# Substitutions in an antibody Fv against an archaeal methyltransferase

The target is a class I SAM-dependent methyltransferase from Archaea.

Target sequence: MQIEFFDKIYDSWKPKQLEKFEQLLPILKPFIRSSHSLLDLGIGRAWFESFLLDRSIRLSRIVGADINQFLVSPRLSWVQYEFSKNFQTQEKFDWVVCFDSLHLLQDKNVLKFLKPKGIALISLPVSLMREIPKFENSEILHEGFIGVQEKDYFQLLQSK

Starting Fv, with VH and VL each numbered sequentially: VH: EVQLVESGGGLVQPGGSLRLSCAASGFTLSDYFIHWVRQAPGKGLEWVASIYQGVGLESYADSVKGRFTISADTSKNTAYLQMNSLRAEDTAVYYCARKSQVFLGGTTHFLAGMEYWGQGTLVTVSS VL: DIQMTQSPSSLSASVGDRVTITCRASQSISNLLAWYQQKPGKAPKLLIYSADKLQSGVPSRFSGSRSGTDFTLTISSLQPEDFATYYCQQDSPFTKTFGQGTKVEIK

Modelled complex:
Amino acid sequence: MQIEFFDKIYDSWKPKQLEKFEQLLPILKPFIRSSHSLLDLGIGRAWFESFLLDRSIRLSRIVGADINQFLVSPRLSWVQYEFSKNFQTQEKFDWVVCFDSLHLLQDKNVLKFLKPKGIALISLPVSLMREIPKFENSEILHEGFIGVQEKDYFQLLQSK
Amino acid sequence: EVQLVESGGGLVQPGGSLRLSCAASGFTLSDYFIHWVRQAPGKGLEWVASIYQGVGLESYADSVKGRFTISADTSKNTAYLQMNSLRAEDTAVYYCARKSQVFLGGTTHFLAGMEYWGQGTLVTVSS
Amino acid sequence: DIQMTQSPSSLSASVGDRVTITCRASQSISNLLAWYQQKPGKAPKLLIYSADKLQSGVPSRFSGSRSGTDFTLTISSLQPEDFATYYCQQDSPFTKTFGQGTKVEIK
């Protein structure tokens, strides 16, 4: 019963998250290259990765980290999933994304996973914000709000 | 037509208190960052405080932190600056201003700058 | 704390002159910079937003540019109504800092 309840709640969130991804796409697309690698912190059900595939946007490598294992589309079996409370790696990525998950991380210095000049996309629910997140040694390329009913604050950042 | 109108300025003794108002019209105040910016006579512009009412995000310049409080009342579409423990160096014209942003493709994009300003209200701190 | 160093503090120019005003940020601020014009007794007026974008209703003789932490406001052909004080402002989400201003006076 509780597992089924959480699954139904997650399914009801999908349209809202897809709307946010659609709003972000024009901002992200100029920076995306098919040779890029991406780390998704808090990958969940990999809705962002599914969204990219649905728009024929391909990346050379995706690593998804989450504390929970979720059911994901078979189309994403090539993604490397890491289920850990404290994900760590020495690998650096062209992209780091963290949708609605930054406030849940123990180490919020997520830009540590970026290659030089790598791009991070960070979002937080506006309703849960206590402060605007700050990331050292980076430039804010864009910031603003996405979403209609449940707004997120977002930053697009470039590592120095 | 977007307008910001400051009021509540006046003469006050050092150590006194004053509350400024910034009445907004032509837009919903809680959708924007609102700033207070001051200008001492014959001097340049100095940022004082900012608020985003939607989630109560507030920030303050070091020169006023602990003495000034920015707030807003969405039912009156008005922002406020409560100024306590006033000093002679707080003497200035106080402006309220709205952060520039554009809504495009379902996204609110923040732009660097403050597009709309009020006319200012003068605060004089003198014994 | 981000410091904005604006230069010159004043200049004298004739109508038709090309005028250049610069600001330097003490650290990288991306394109998070604005330029304002202020006339005596009036509120500042936004000229340039996001470093190099012309605000609606502002004449095209005004332009902004960025090179690293150096920002420039240019008036390509100074007009009588352009004699005013100009300010740059960094607009990070955390703090806002104005340059000290540049007074443009008639020669």

Every structure and every effect on binding described here comes from computation, not from experiment.

## Design 1: VH Phe110→Arg and VL Ser30→Gly

With VH Phe110→Arg and VL Ser30→Gly introduced, predicted affinity falls sharply. In the starting design, our first incumbent, Phe110 of CDR-H3 lies along target strand residues Glu143, Gly144 and Phe145, pairing its backbone with that of Glu143. Ser30 of CDR-L1 hydrogen-bonds to the backbone of target Ile140. The variant cannot be placed reliably on the target, and either the lost ring or the lost hydroxyl could be responsible.

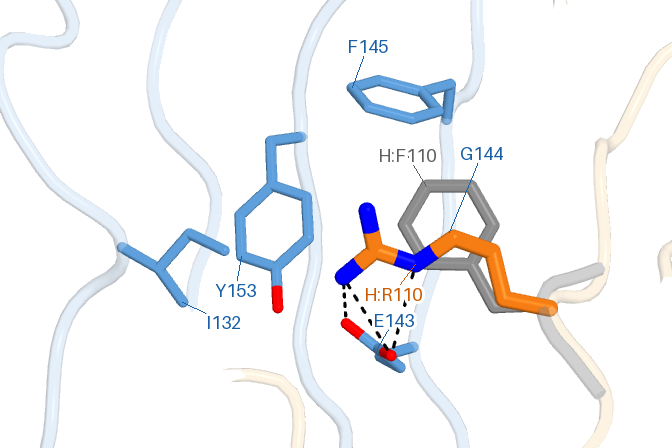
VH Phe110→Arg near target Glu143, Gly144, Phe145 and Tyr153, with the old side chain gray, the new one orange and target residues blue. Dashes in these pictures mark polar contacts in a single prediction; only those that persist from model to model count as bonds in the text.

## Design 2: VH Phe110→Glu and VL Ser28→Tyr

Against the incumbent, VH Phe110→Glu with VL Ser28→Tyr is predicted to make a much poorer binder. Again no dependable binding mode emerges. A carboxylate at VH 110 would replace a nonpolar ring and might repel target Glu143. Ser28 of CDR-L1 only grazes target Glu139, but a bulky tyrosine there could do separate harm.

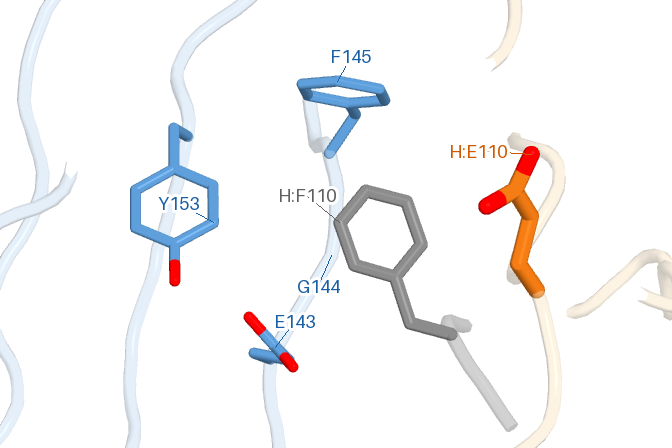
VH Phe110→Glu, laid onto the earlier design's pose, with target Glu143, Gly144, Phe145 and Tyr153.

## Design 3: VH Phe110→Tyr

According to the structural model, VH Phe110→Tyr greatly decreases binding. One added hydroxyl is enough to leave the complex without a trustworthy arrangement. Since arginine, glutamate and tyrosine all appear in poor designs, the surface around target Gly144 probably needs a closely fitting, wholly nonpolar partner.

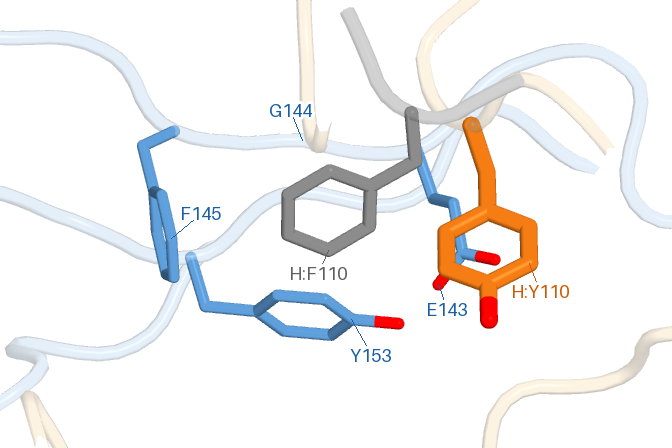
VH Phe110→Tyr, laid onto the earlier design's pose, with target Glu143, Gly144, Phe145 and Tyr153.

## Design 4: VH Gly106→Pro and VL Pro93→Ile

With VH Gly106→Pro and VL Pro93→Ile in place, computed affinity drops. In CDR-H3, proline turns a glancing contact with target Gln23 into a closer one. In CDR-L3, Pro93 only brushes target Glu143, whereas isoleucine reaches target Ile132, Phe145 and Tyr153. VL residues 30 to 32 also gain contacts with target Ile140.

These gains do not explain the decline. Adding one proline and removing another may unsettle the loop conformations.

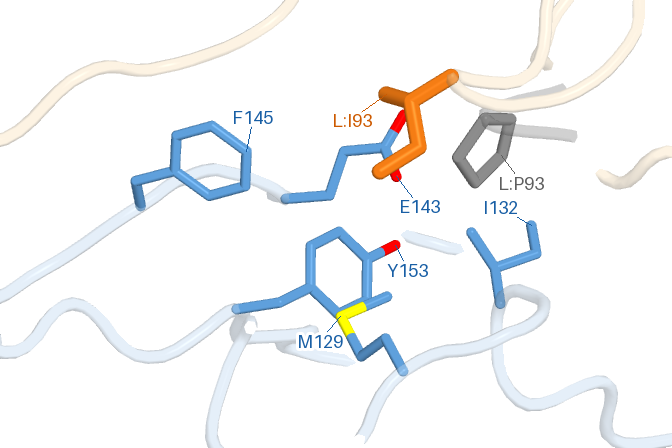
VL Pro93→Ile, with the old binder laid onto the new pose, near target Met129, Ile132, Phe145 and Tyr153.

## Design 5: VL Leu32→Phe

Relative to the incumbent, VL Leu32→Phe is expected to give a far weaker binder. Leu32 of CDR-L1 makes only marginal contact with target Ile140, yet the variant has no convincing placement. The larger, rigid ring may crowd the interface or neighbouring binder loops, so a light contact need not mean spare room.

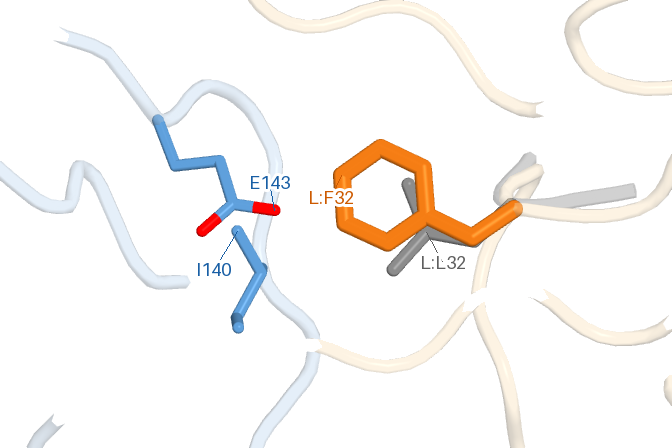
VL Leu32→Phe beside target Ile140 and Glu143.

## Design 6: VL Ser28→Thr

In the model, VL Ser28→Thr reduces binding. Serine skims target Glu139, while threonine rests against target Glu136, and VL Ser30 and Leu32 settle against target Ile140. CDR-L1 appears to sit differently, but the contacts offer no clear reason for the loss.

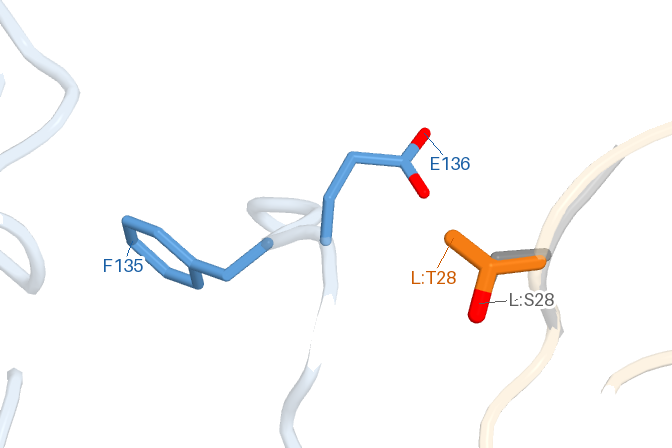
VL Ser28→Thr, with the old binder laid onto the new pose, near target Phe135 and Glu136.

## Design 7: VH Thr108→Asp

On introducing VH Thr108→Asp, predicted affinity declines. This CDR-H3 position keeps its backbone hydrogen bond to target Phe145, and VL Ser30 and Leu32 again gain contact with target Ile140. The side chain is the likely problem: a carboxylate beside a nonpolar ring gives up water without finding a partner for its charge.

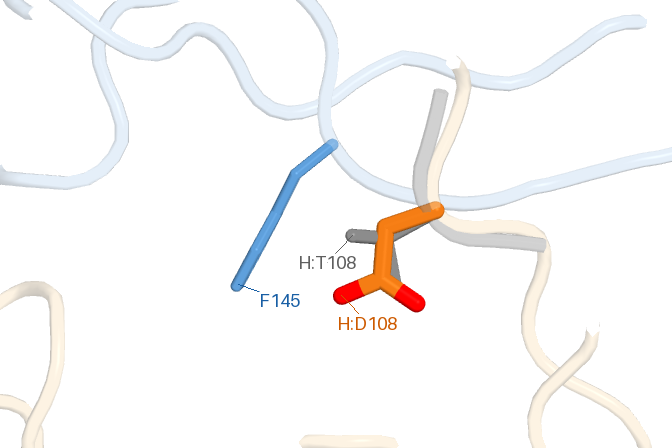
VH Thr108→Asp beside target Phe145.

## Design 8: VH Thr107→Ala and VL Phe94→Leu

Against the incumbent, VH Thr107→Ala with VL Phe94→Leu is predicted to make a much better binder. Thr107 of CDR-H3 hydrogen-bonds to the backbone of target Gln23 and touches target Ile146 and Phe154, whereas alanine simply rests against Gln23. In CDR-L3, Phe94 scarcely reaches target Ile132, but leucine lies against the target helix at Met129 and Arg130.

VH Leu57 and VL Pro93 now also meet target Met129, and the VH Glu58 backbone hydrogen-bonds to target Arg130. The two smaller side chains may let the Fv close onto this helix, although this design cannot divide the credit. Both substitutions enter the new incumbent.

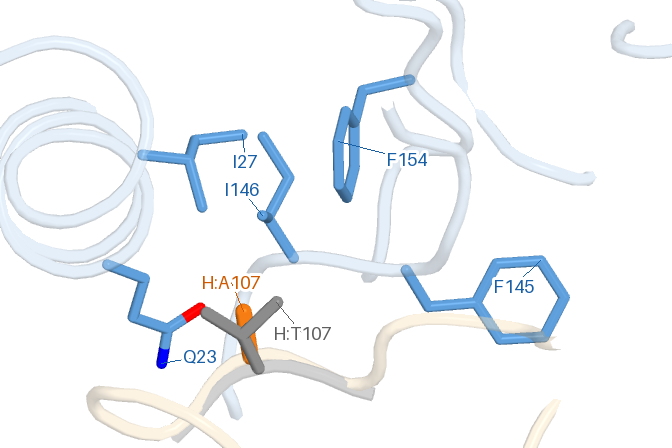
VH Thr107→Ala among target Gln23, Ile27, Ile146 and Phe154.

## Design 9: VH Phe110→Tyr and VL Leu94→Ala

According to the model, VH Phe110→Tyr with VL Leu94→Ala severely weakens binding. No reliable complex is obtained. Alanine would probably give up much of leucine's contact with target Met129 and Arg130, but tyrosine at VH 110 is already disruptive alone in Design 3, so we learn little about VL 94.

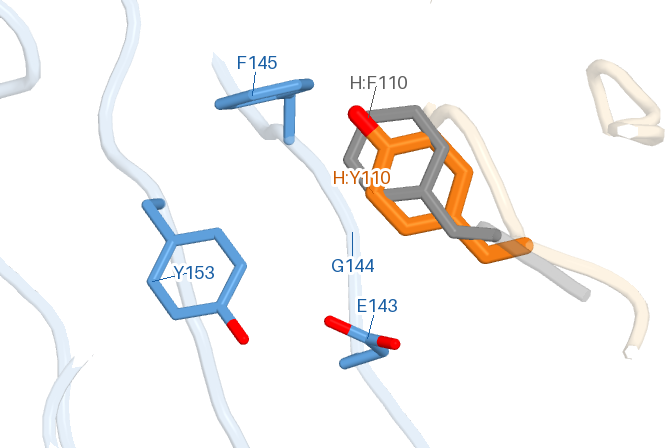
VH Phe110→Tyr with target Glu143, Gly144, Phe145 and Tyr153.

## Design 10: VH Ala107→Thr

With VH Ala107→Thr introduced, computed affinity falls steeply. Threonine regains its hydrogen bond to the backbone of target Gln23 and touches target Ile27, Ile146 and Phe154, where alanine meets only Gln23.

This reversion isolates VH 107: with VL Leu94 present, alanine is strongly preferred despite making less contact. A plausible reading is that the branched threonine fits too tightly between the target's helix and strands, or buries its hydroxyl at a cost the hydrogen bond does not repay.

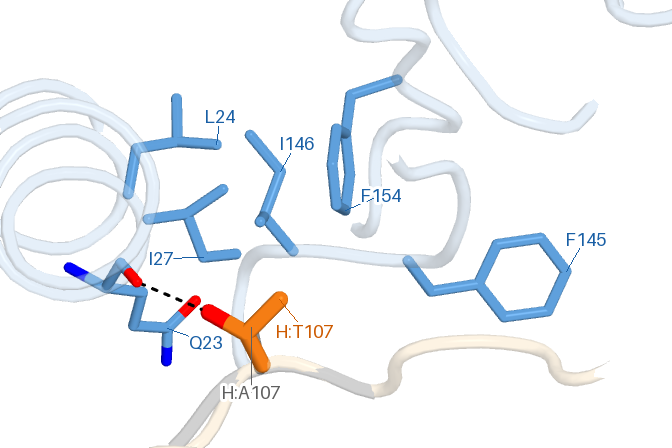
VH Ala107→Thr among target Gln23, Ile27, Ile146 and Phe154.

## Design 11: VL Ser30→Asp

Compared with the incumbent, VL Ser30→Asp is predicted to leave a poorer binder. Aspartate retains serine's contacts with target Ile140, including the hydrogen bond, and adds a hydrogen bond to target Ser138 and contact with target Glu139. Elsewhere, VH Leu57 and Glu58 lose their hold on target Met129 and Arg130. A negative charge beside Glu139 may be unfavorable and may shift the Fv away from that helix.

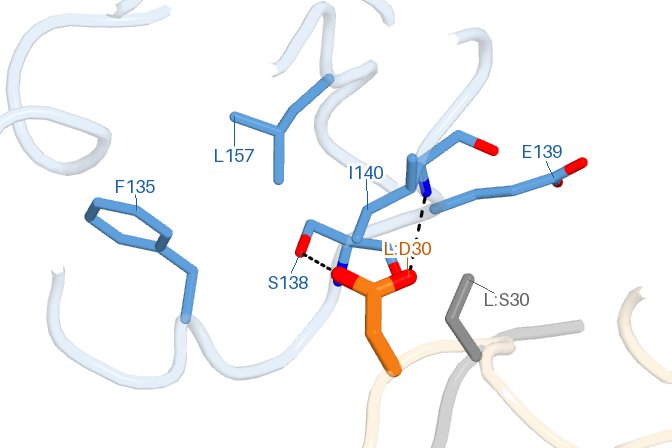
VL Ser30→Asp near target Ser138, Glu139 and Ile140.

## Design 12: VH Gly54→Ser and VH Thr108→Ile

In the structural model, VH Gly54→Ser with VH Thr108→Ile increases binding. Position 54, in CDR-H2, has no persistent target contact as either residue. Ile108 keeps the backbone hydrogen bond to target Phe145 and adds side-chain packing against it. A nonpolar preference here would also fit the aspartate result, though Ser54 could contribute indirectly. Both substitutions are carried into the new incumbent.

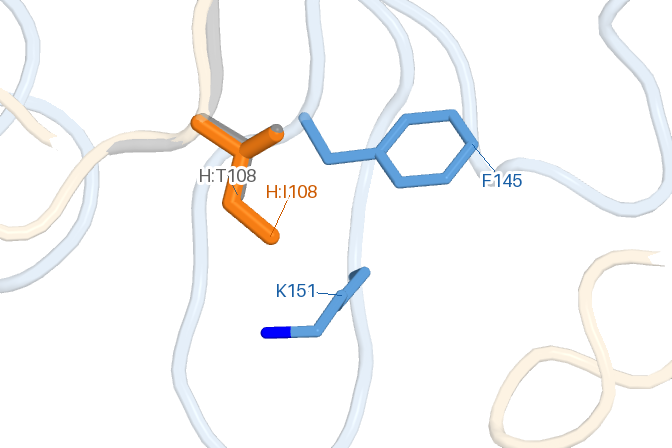
VH Thr108→Ile near target Phe145 and Lys151.

## Design 13: VL Asp91→Ser

With VL Asp91→Ser introduced, predicted affinity holds about steady. Asp91 of CDR-L3 is only fleetingly near target Glu143, and serine makes no lasting contact. The two acids probably interact too weakly for removing one to matter. The incumbent keeps Asp91.

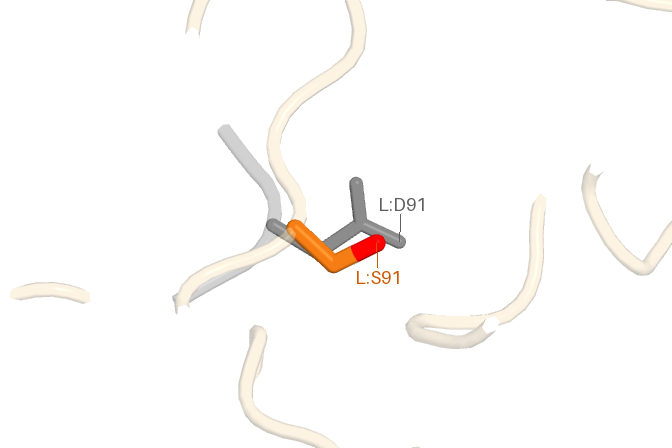
VL Asp91→Ser, with no target residue close enough to be drawn.

## Design 14: VH Tyr52→Ile and VL Leu94→Tyr

Against the incumbent, VH Tyr52→Ile with VL Leu94→Tyr is expected to make a much poorer binder. Isoleucine in CDR-H2 still touches target Phe145, though without an aromatic ring. Tyr94 keeps target Arg130 but loses Met129, and VL Gln27 parts from target Lys134. Neither aromatic residue seen at VL 94 engages Met129 as leucine does, which suggests a poor fit for rings, but the substitution at VH 52 may share the blame.

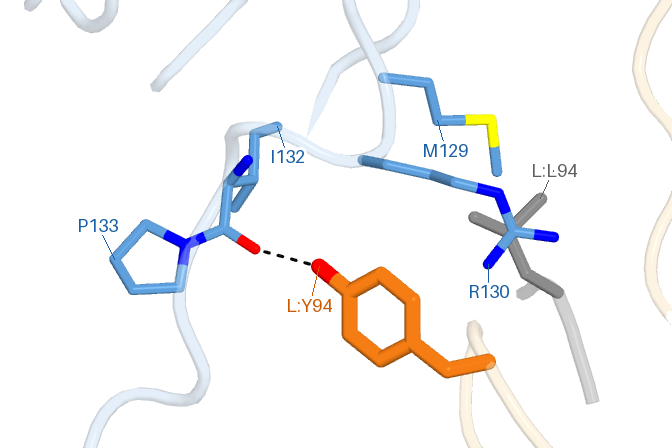
VL Leu94→Tyr near target Met129, Arg130, Ile132 and Pro133.

## Design 15: VH His109→Val

According to the model, VH His109→Val strengthens binding. Histidine leans on target Ile27 in a helix, whereas valine lies against target His142 in a strand. Valine favors an extended backbone, and its CDR-H3 neighbours, Ile108 and Phe110, both pair with that strand. It may therefore support the pairing while offering a compact nonpolar surface. This design becomes the incumbent.

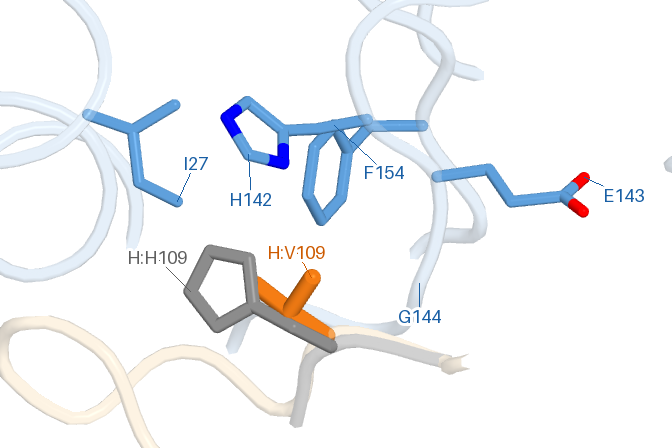
VH His109→Val among target Ile27, His142, Gly144 and Phe154.

## Design 16: VH Phe33→Leu and VL Pro93→Leu

With VH Phe33→Leu and VL Pro93→Leu in place, computed affinity is essentially unchanged. Position 33, in CDR-H1, loses its contact with target Phe145. Leu93 preserves proline's contacts with target Met129, Glu143 and Tyr153, reaches Phe145 and adds a backbone hydrogen bond to Glu143. Meanwhile, VH Phe110 loses packing against target Glu143 and Tyr153, and VH Glu58 loses its bond to target Arg130. Gains and losses may cancel, and neither substitution is kept.

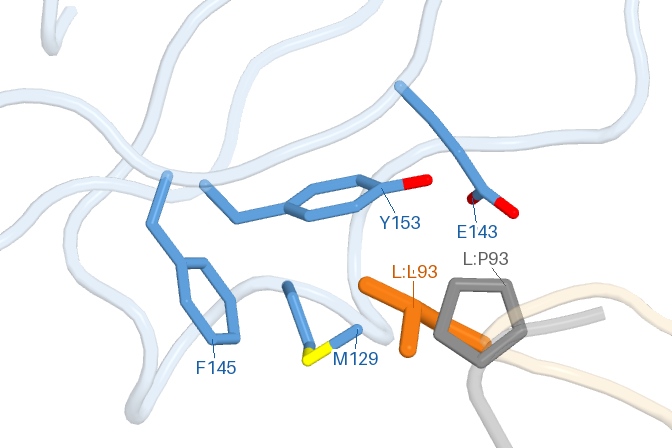
VL Pro93→Leu near target Met129, Glu143, Phe145 and Tyr153.

## The resulting Fv

The best overall is Design 15, which carries VH Gly54→Ser, Thr107→Ala, Thr108→Ile and His109→Val together with VL Phe94→Leu. It is predicted to bind far better than the starting design, and its interface is modelled with confidence.

Its sequence is: VH: EVQLVESGGGLVQPGGSLRLSCAASGFTLSDYFIHWVRQAPGKGLEWVASIYQSVGLESYADSVKGRFTISADTSKNTAYLQMNSLRAEDTAVYYCARKSQVFLGGAIVFLAGMEYWGQGTLVTVSS VL: DIQMTQSPSSLSASVGDRVTITCRASQSISNLLAWYQQKPGKAPKLLIYSADKLQSGVPSRFSGSRSGTDFTLTISSLQPEDFATYYCQQDSPLTKTFGQGTKVEIK

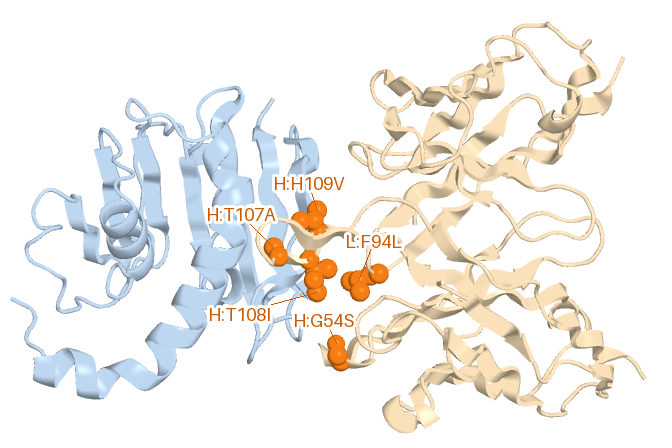
The whole final complex, with the target pale blue, the binder pale orange and side chains that differ from the start as orange spheres.

## What this target wants from a binder

The predictions favor a nonpolar CDR-H3 paired backbone to backbone with the target strand from His142 to Phe145. That means a small alanine at VH 107, valine at VH 109 and phenylalanine at VH 110, each supported by a single substitution. Isoleucine at VH 108 is favored on less direct evidence.

Around this core, the modelled interface surrounds target Phe145 with VH Phe33, Tyr52, Val55 and Leu57. Target Met129 and Arg130 appear to suit medium-sized aliphatic partners such as VH Leu57 and VL Leu94, although neither is tested alone. A small, neutral VL Ser30 hydrogen-bonds to the backbone of target Ile140, and framework VL Arg66 forms a salt bridge with target Glu139.

The predictions argue against polar or charged groups at VH 110, threonine at VH 107, aspartate at VH 108 or VL 30, and extra bulk at VL 28 or VL 32. They favor side chains that fit their surroundings over those that merely add contacts.